# Editing a minibinder against a Parasutterella tetratricopeptide repeat protein

The target is a tetratricopeptide repeat protein from Parasutterella.

Target sequence: MRKSFFFSALILLAATGTHAQDVNTQSCKKGNGQACYLAAIEMHKAKNFGRASELAQKACDLNYAQGCFYLGFNNQNGSKYSQCNVFYKKACDLNLGVGCLALANNVRLGIGVNPSLQAAMPFYQKACELGEPLGCSHVKNPGFEGHMGYLSGGKSEISKH

Starting binder, 76 residues: MSKAEKEINKQAIKMVKKLAKEKGVPVTKEDEKNFAYAVRAMGIGDGLDIDNIDDFIEDLAKSYLKSLKKYLKKKK

Predicted complex (target, then binder):
């Protein structure tokens, strides 16, 4: 009985993983943006980064904000800074507060755009309204150097202005 | 943050610290926190059922550290 239980649990876990992957792909084809995003994550884990990007783009086109943020993050990591900001902007427009924060940081620091604290402030304000404390900090104390914007890593010169 | 989100943050920071040491990438506390914010923004720990989430976090951390290393070289 215990061996049968453990064996059944192992089979169920493996089948559940494979079945969830199949279900997400089918739901994605039917226009479910969250399912497209989850399918993109499975392709990312399988190291199929091209397919992952295609599925995340579909999620973003279906207005699933996490798909847009995933693309922004990957484009920024690929040094495609203007492209990353396009995706962060859409994530922000879809009310993902961390998307607003990422865009605001890049605008403040001049990543993919000319640097402008003034242009960043509306995005910090929206991040704050969406419940991101770092957005509120930048609104209350303009010029505060937050922790968002991994391209400022290692004590960038911009953070000392 | 929920208890699950706090645990995912700890996992993200632990993963990026481990890989940074292995790859010789000088990361700050700010770099670690920035990575954890990105993980949270992707909905990880937000009730999404993502199988093998450690593998996903690891892949994100590898990409992040490669980009950070390239960025730090350009700043010099």
């Amino acid at each position: 009985m215990r061996k049968s239980f453990f064996f059944s649990a192992l089979i169920l876990l493996a089948a559940t993983g494979t079945h969830a992957q199949d279900v997400n792909t089918q739901s994605c084809k039917k226009g479910n943006g969250q399912a497209c995003y989850l399918a993109a994550i499975e392709m990312h884990k399988a190291k199929n980064f091209g397919r992952a990007s295609e599925l995340a783009q579909k999620a973003c086109d279906l207005n699933y904000a996490q798909g847009c943020f995933y693309l922004g993050f990957n484009n920024q990591n690929g040094s495609k800074y203007s492209q990353c900001n396009v995706f962060y902007k859409k994530a922000c427009d879809l009310n993902l507060g961390v998307g607003c924060l990422a865009l605001a940081n890049n605008v403040r620091l001049g990543i993919g755009v000319n640097p402008s604290l003034q242009a960043a402030m509306p995005f910090y304000q929206k991040a704050c309204e969406l419940g991101e404390p770092l957005g509120c900090s930048h609104v209350k104390n303009p010029g505060f150097e937050g922790h968002m914007g991994y391209l400022s890593g290692g004590k960038s010169e911009i953070s000392k202005h | 943050m929920s208890k699950a989100e706090k645990e995912i943050n700890k996992q993200a920071i632990k993963m990026v610290k481990k890989l940074a040491k292995e790859k010789g990438v000088p990361v700050t506390k700010e770099d670690e926190k920035n990575f954890a914010y990105a993980v949270r923004a992707m909905g990880i720990g937000d009730g999404l059922d993502i199988d093998n989430i450690d593998d996903f976090i690891e892949d994100l951390a590898k990409s992040y550290l490669k980009s950070l290393k390239k960025y730090l070289k350009k700043k010099k």

Every structure and binding outcome here comes from a prediction model, and none is measured in an assay.

1. K75R+K76Q is classed as neutral for predicted affinity. Both positions sit at the binder's C-terminal end, and neither keeps hold of the target before or after, which may be why the edits matter so little. The starting design remains the parent.

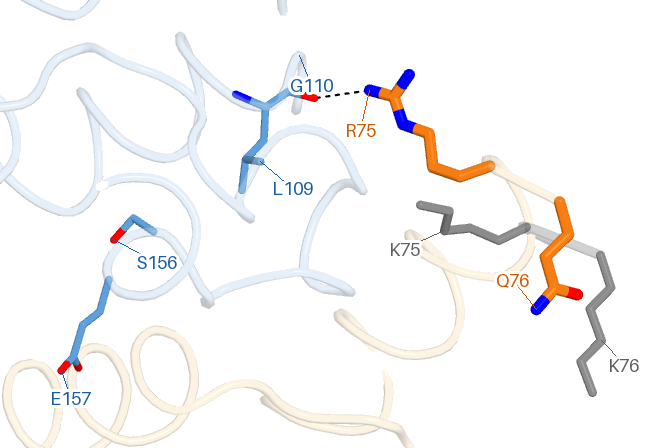
K75R+K76Q with target L109, G110, S156 and E157, showing old side chains in gray, new ones in orange and target residues in blue. Each close-up shows one of several predicted models, with close polar atoms joined by dashes; the text follows the consensus of the predictions, so the two can differ.

2. M42L+S63G against the parent: the predicted advantage goes to the parent. In binder helix 2, M42 lies against target F69, Y70 and F73, and the shorter leucine misses F73. In helix 3, glycine cannot make the serine's hydrogen bond to target N77. The binder also moves, and the cost cannot be pinned on either edit.

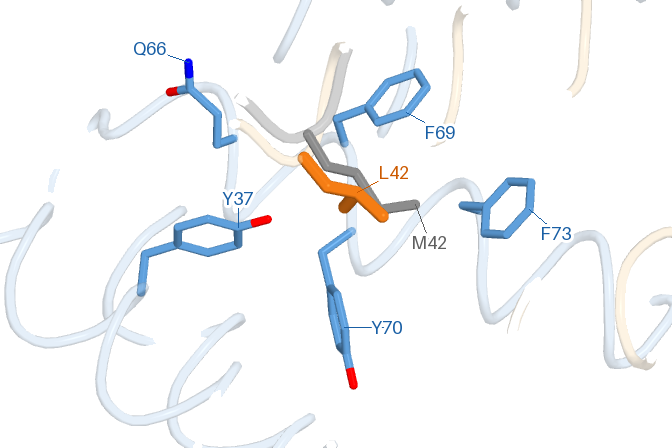
M42L with target Y37, Q66, F69, Y70 and F73.

3. Y37K+L48E weakens predicted affinity. Binder position 37, in helix 2, trades contact with target L134 for a salt bridge to target E132, while binder R40 loses its own bridge to that residue. Loop residue L48 rests on target Q34, Y37 and L38, but glutamate lets go, plausibly because a charge suits this largely nonpolar patch poorly.

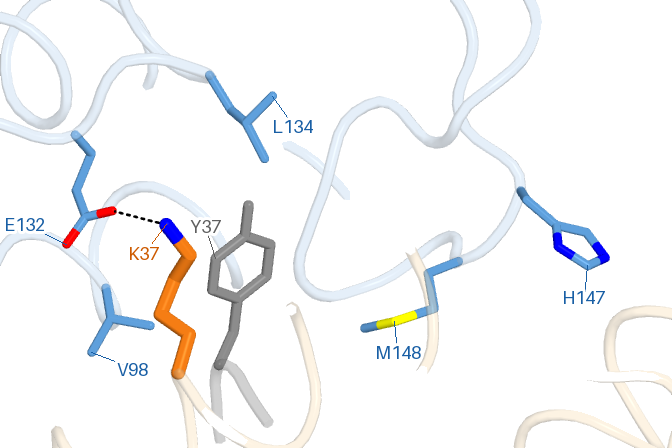
Y37K with target V98, E132, L134, H147 and M148.

4. Should F35Y+N52Q be adopted, the target is expected to be held far more weakly. In the parent, helix 2 residue F35 meets target F73, and loop residue N52 only grazes target K45. An added hydroxyl might be unwelcome at 35, but the model cannot place this candidate reliably, so its contacts offer no explanation.

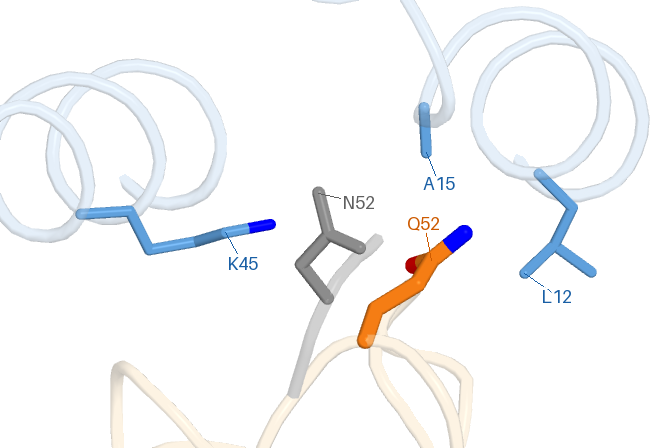
N52Q with target L12, A15 and K45.

5. I50A+K75N comes out as affinity-reducing in the model. Trimming binder loop residue I50 removes its contact with target I41, while N75 merely brushes target K160. The binder settles differently, and its F56 leaves target Y70. Lost hydrophobic contact is a possible cause, though the first candidate loses the I41 contact at no evident cost.

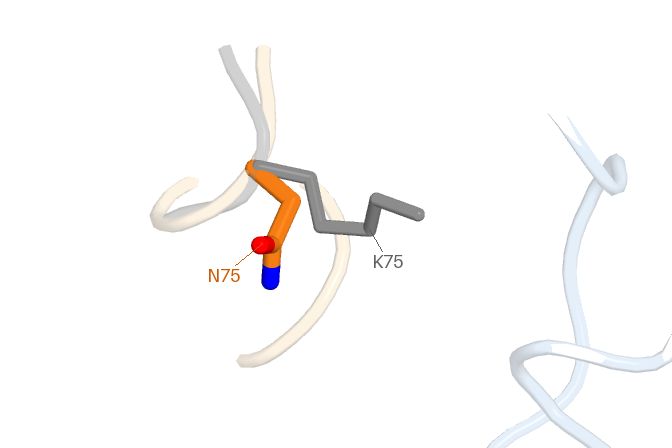
K75N, with the old binder laid onto the new pose and no target residue near enough to draw.

6. K33L+Y37A versus the parent gives the candidate a large predicted advantage. Both edits lie in binder helix 2. Leucine at 33, where lysine had no lasting contact, takes over target L134 from the tyrosine at 37, and the small alanine only skims target V98 and E132. The binder repositions, with its E30 and N34 gaining hydrogen bonds to target H138 and N105, respectively. Less bulk and a new hydrophobic contact may together seat the helix better. This pair becomes the parent.

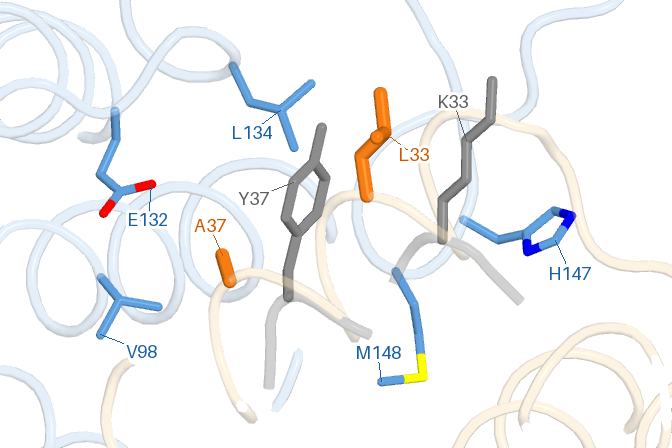
K33L+Y37A with target V98, E132, L134, H147 and M148.

7. M42L+S63G, now on the new parent, leaves predicted affinity about as is. Leucine again misses target F73, but this time binder S63 has no hydrogen bond to target N77 to lose. That difference may explain why the same pair is now tolerated. The parent stays.

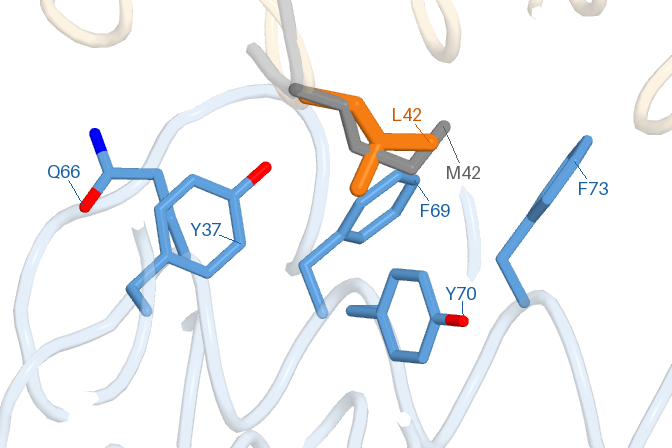
M42L with target Y37, Q66, F69, Y70 and F73.

8. With E30R+A37V, the modelled hold on the target is weaker. Binder E30, in helix 2, hydrogen bonds to target H138 and lies along target L134, G149 and Y150, whereas arginine makes only glancing contacts. Valine at 37 reaches target V98, but the binder moves and its L33 and N34 both leave target L134. Charge reversal, added bulk or both could be unseating the helix.

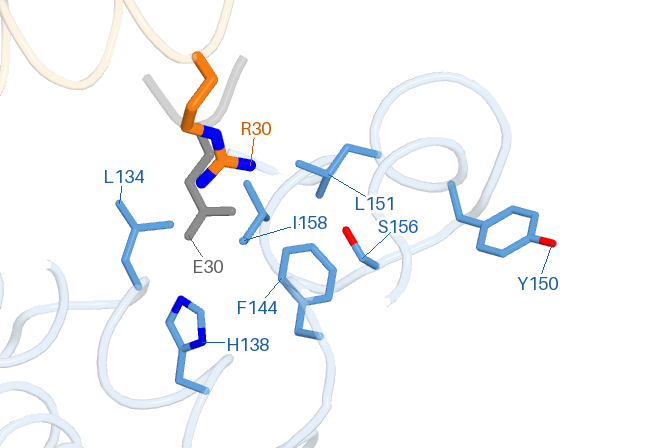
E30R with target L134, H138, F144, Y150, L151, S156 and I158.

9. E30K+L60M is strongly affinity-reducing by prediction. Lysine gives up the glutamate's contacts, including the bond to target H138, and rests on target F144. Methionine at 60, in helix 3, still meets target F73, although binder F35 no longer does. Both candidates with a positive charge at 30 fare worse, suggesting a preference for the acid, but each carries another edit.

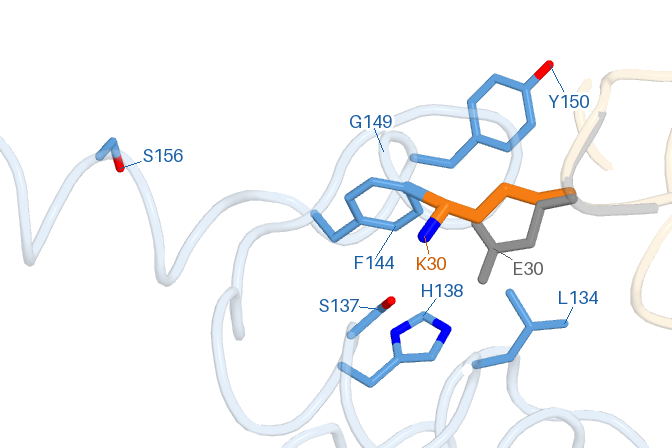
E30K with target L134, S137, H138, F144, G149, Y150 and S156.

10. L33V+F35W falls behind the parent in predicted binding. Valine still touches target L134, and tryptophan still touches target F73, so the contacts do not readily explain the result. The binder does shift, perhaps because a shorter branch and a bigger ring alter how helix 2 fits.

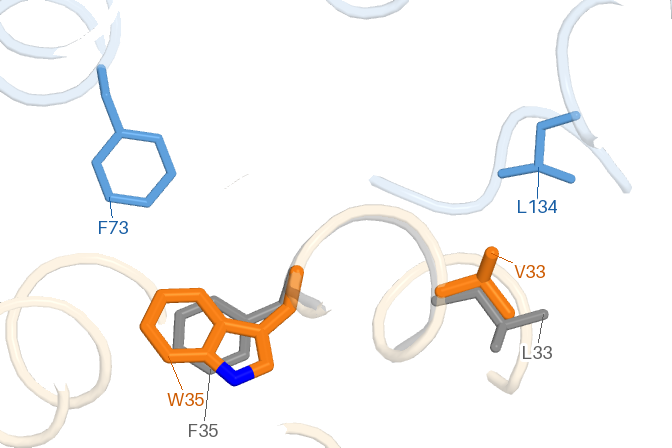
L33V+F35W with target F73 and L134.

11. L33M+Y71L makes little difference to predicted affinity. Methionine, flexible and nonpolar, preserves the contact with target L134. In binder helix 3, Y71 lies against target L109, I111 and H147, while leucine keeps I111 and picks up target Y81. These look like even trades, and neither is kept.

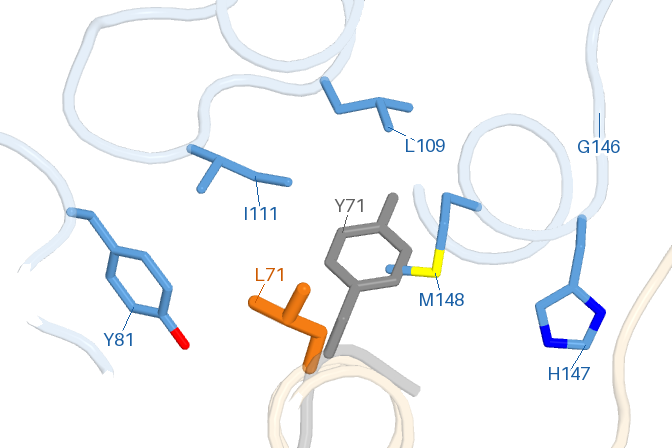
Y71L with target Y81, L109, I111, G146, H147 and M148.

12. Adopting M42V+L60I would loosen the predicted grip. Valine keeps the backbone hydrogen bond to target Y37 and the contact with F69, but falls short of target Y70 and F73. Isoleucine at 60 only grazes F73, and the binder moves. Both new side chains branch close to the backbone, which probably limits their reach into this aromatic patch and suits a helix less well.

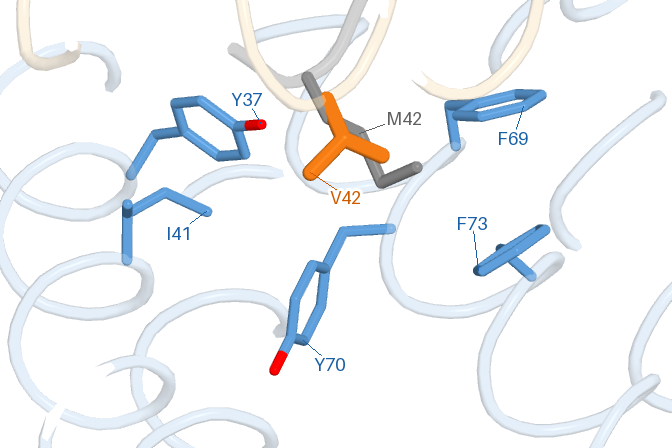
M42V with target Y37, I41, F69, Y70 and F73.

13. D31N+L72R is classed as affinity-neutral in the model. Binder D31, in helix 2, lightly brushes the target loop from H147 to Y150, and L72, in helix 3, leans on target H147. Neither replacement holds a contact and the binder shifts, which suggests that these interactions are dispensable.

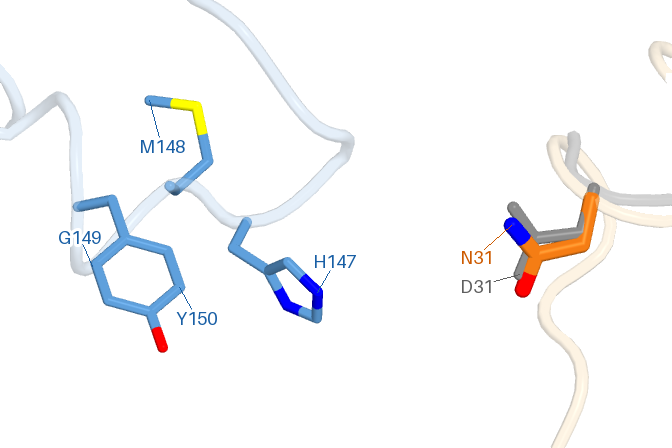
D31N with target H147, M148, G149 and Y150.

14. N34S+S63L against the parent is a predicted tie. Serine at 34 loses the asparagine's hydrogen bonds to target N105 and the backbone of target M148. Leucine at 63 makes fuller contact with target N74 and N77. The gain may offset the loss, or neither may matter much.

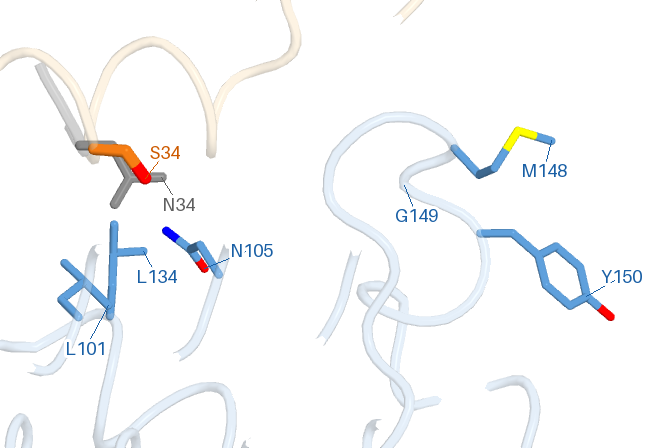
N34S with target L101, N105, L134, M148, G149 and Y150.

15. N34Y+G47A leaves expected affinity essentially unchanged. Tyrosine exchanges those hydrogen bonds for contact with target L101 and A102, and alanine in the binder's loop reaches target I41. Position 34 appears to accept quite different side chains, at least alongside these partner edits. The parent stays.

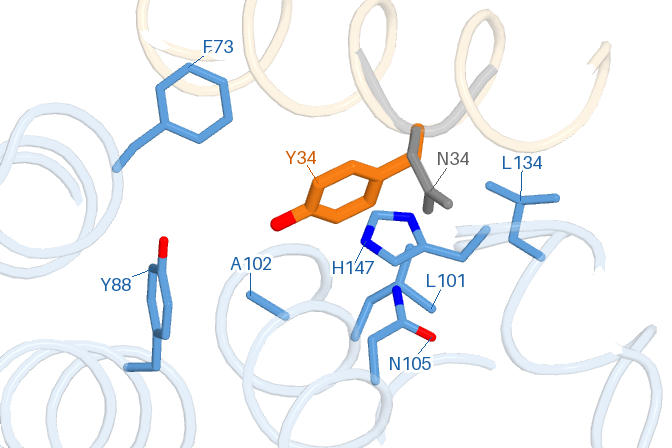
N34Y with target F73, Y88, L101, A102, N105, L134 and H147.

16. Should D46P+K75R be adopted, the target is predicted to be held more tightly. Binder loop residue D46 has no lasting contact, but with proline there, the backbone carbonyl can accept a hydrogen bond from target Q34. Nearby, the backbone of binder A41 bonds to target Q66, and binder L48 settles against target Y37 and L38. R75 only skims target L109. Proline stiffening the loop is the likelier explanation, though it is not tested alone. Both edits pass into the new parent.

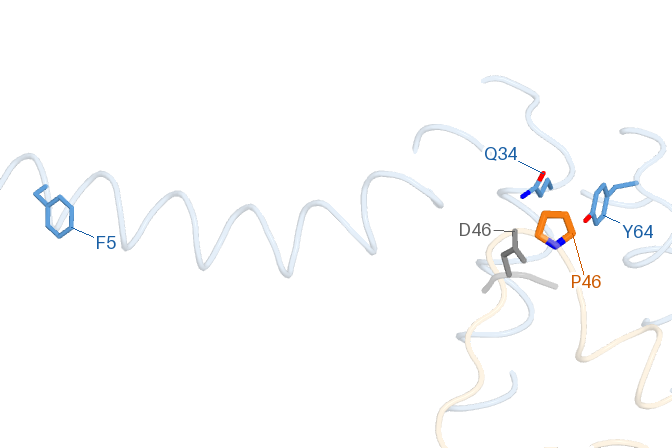
D46P with target F5, Q34 and Y64.

17. I13K+Y71L registers as neutral for computed affinity. Position 13, in binder helix 1, stays clear of the target with either residue. Leucine at 71 again swaps target L109 for Y81 while keeping I111, so an aromatic ring seems optional here. Neither edit is carried forward.

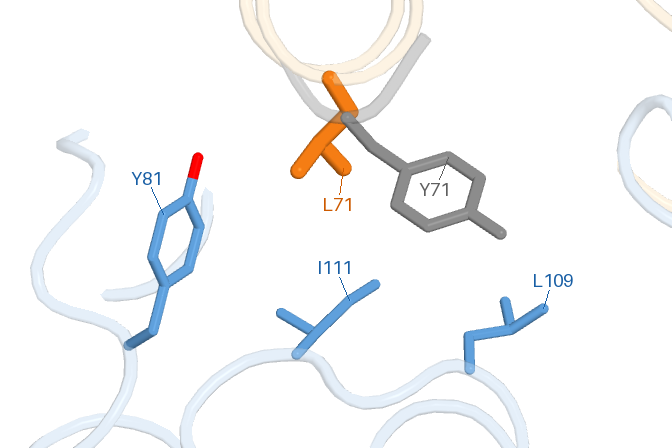
Y71L with target Y81, L109 and I111.

18. M42L+L72Q and the parent finish about level in predicted binding. This time leucine reaches target F69, Y70 and F73 just as methionine does, although binder A41 loses its bond to target Q66. Position 72 has no stable contact either way. Leucine looks like a workable substitute at 42 in this setting, but the parent stands.

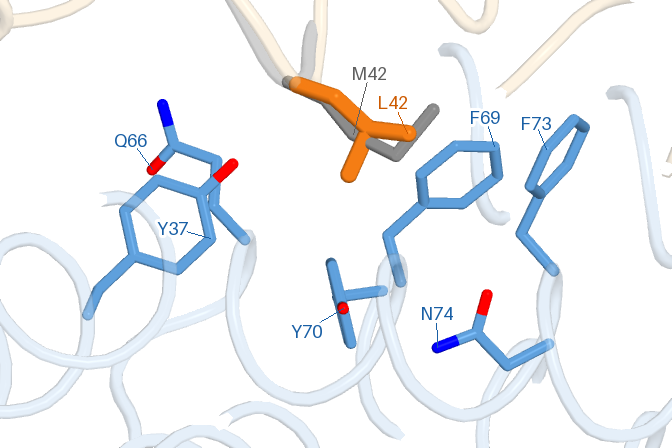
M42L with target Y37, Q66, F69, Y70, F73 and N74.

The best design is candidate 16, which carries K33L+Y37A+D46P+K75R. Its interface is modelled with confidence, and its predicted binding is far better than that of the starting design.

Final sequence: MSKAEKEINKQAIKMVKKLAKEKGVPVTKEDELNFAAAVRAMGIGPGLDIDNIDDFIEDLAKSYLKSLKKYLKKRK

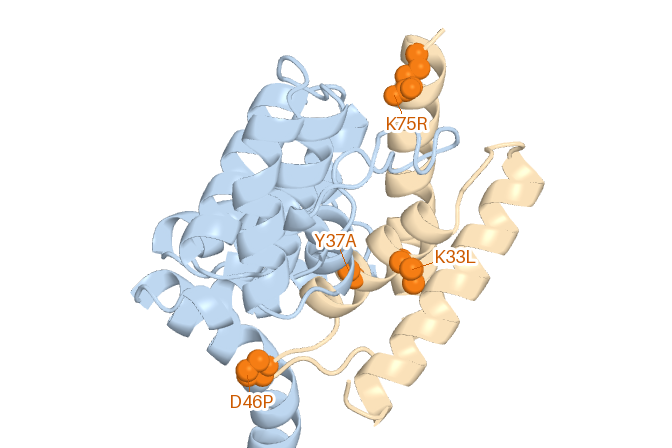
The whole final complex, with the target in pale blue, the binder in pale orange and side chains that differ from the start as orange spheres.

So what does this target want? The predictions favor a nonpolar surface over its aromatic patch of F69, Y70 and F73, supplied by binder F35, A38, A41, M42, L60 and Y64. Binder position 42 seems to need the reach of methionine or leucine. Beside target L134, the favored arrangement is leucine or methionine at binder 33 with a small alanine at 37. In the binder's loop, the predictions favor proline at 46, with hydrophobic L48 and I50 covering the area around target Y37, L38 and I41.

Charged binder residues complete the modelled interface. E30 pairs with target R108 and hydrogen bonds to target H138, R40 pairs with target E132, and D51, D55 and D59 meet target K45 and K47. Binder positions 13, 31, 34, 71 and 72 look more forgiving.

The predictions disfavor candidates with a positive charge at binder 30, an acid at 48, alanine at 50, a larger ring at 35, or valine at 42 with isoleucine at 60. Every edit is tested with a partner, so these warnings apply most firmly to the pairs tried.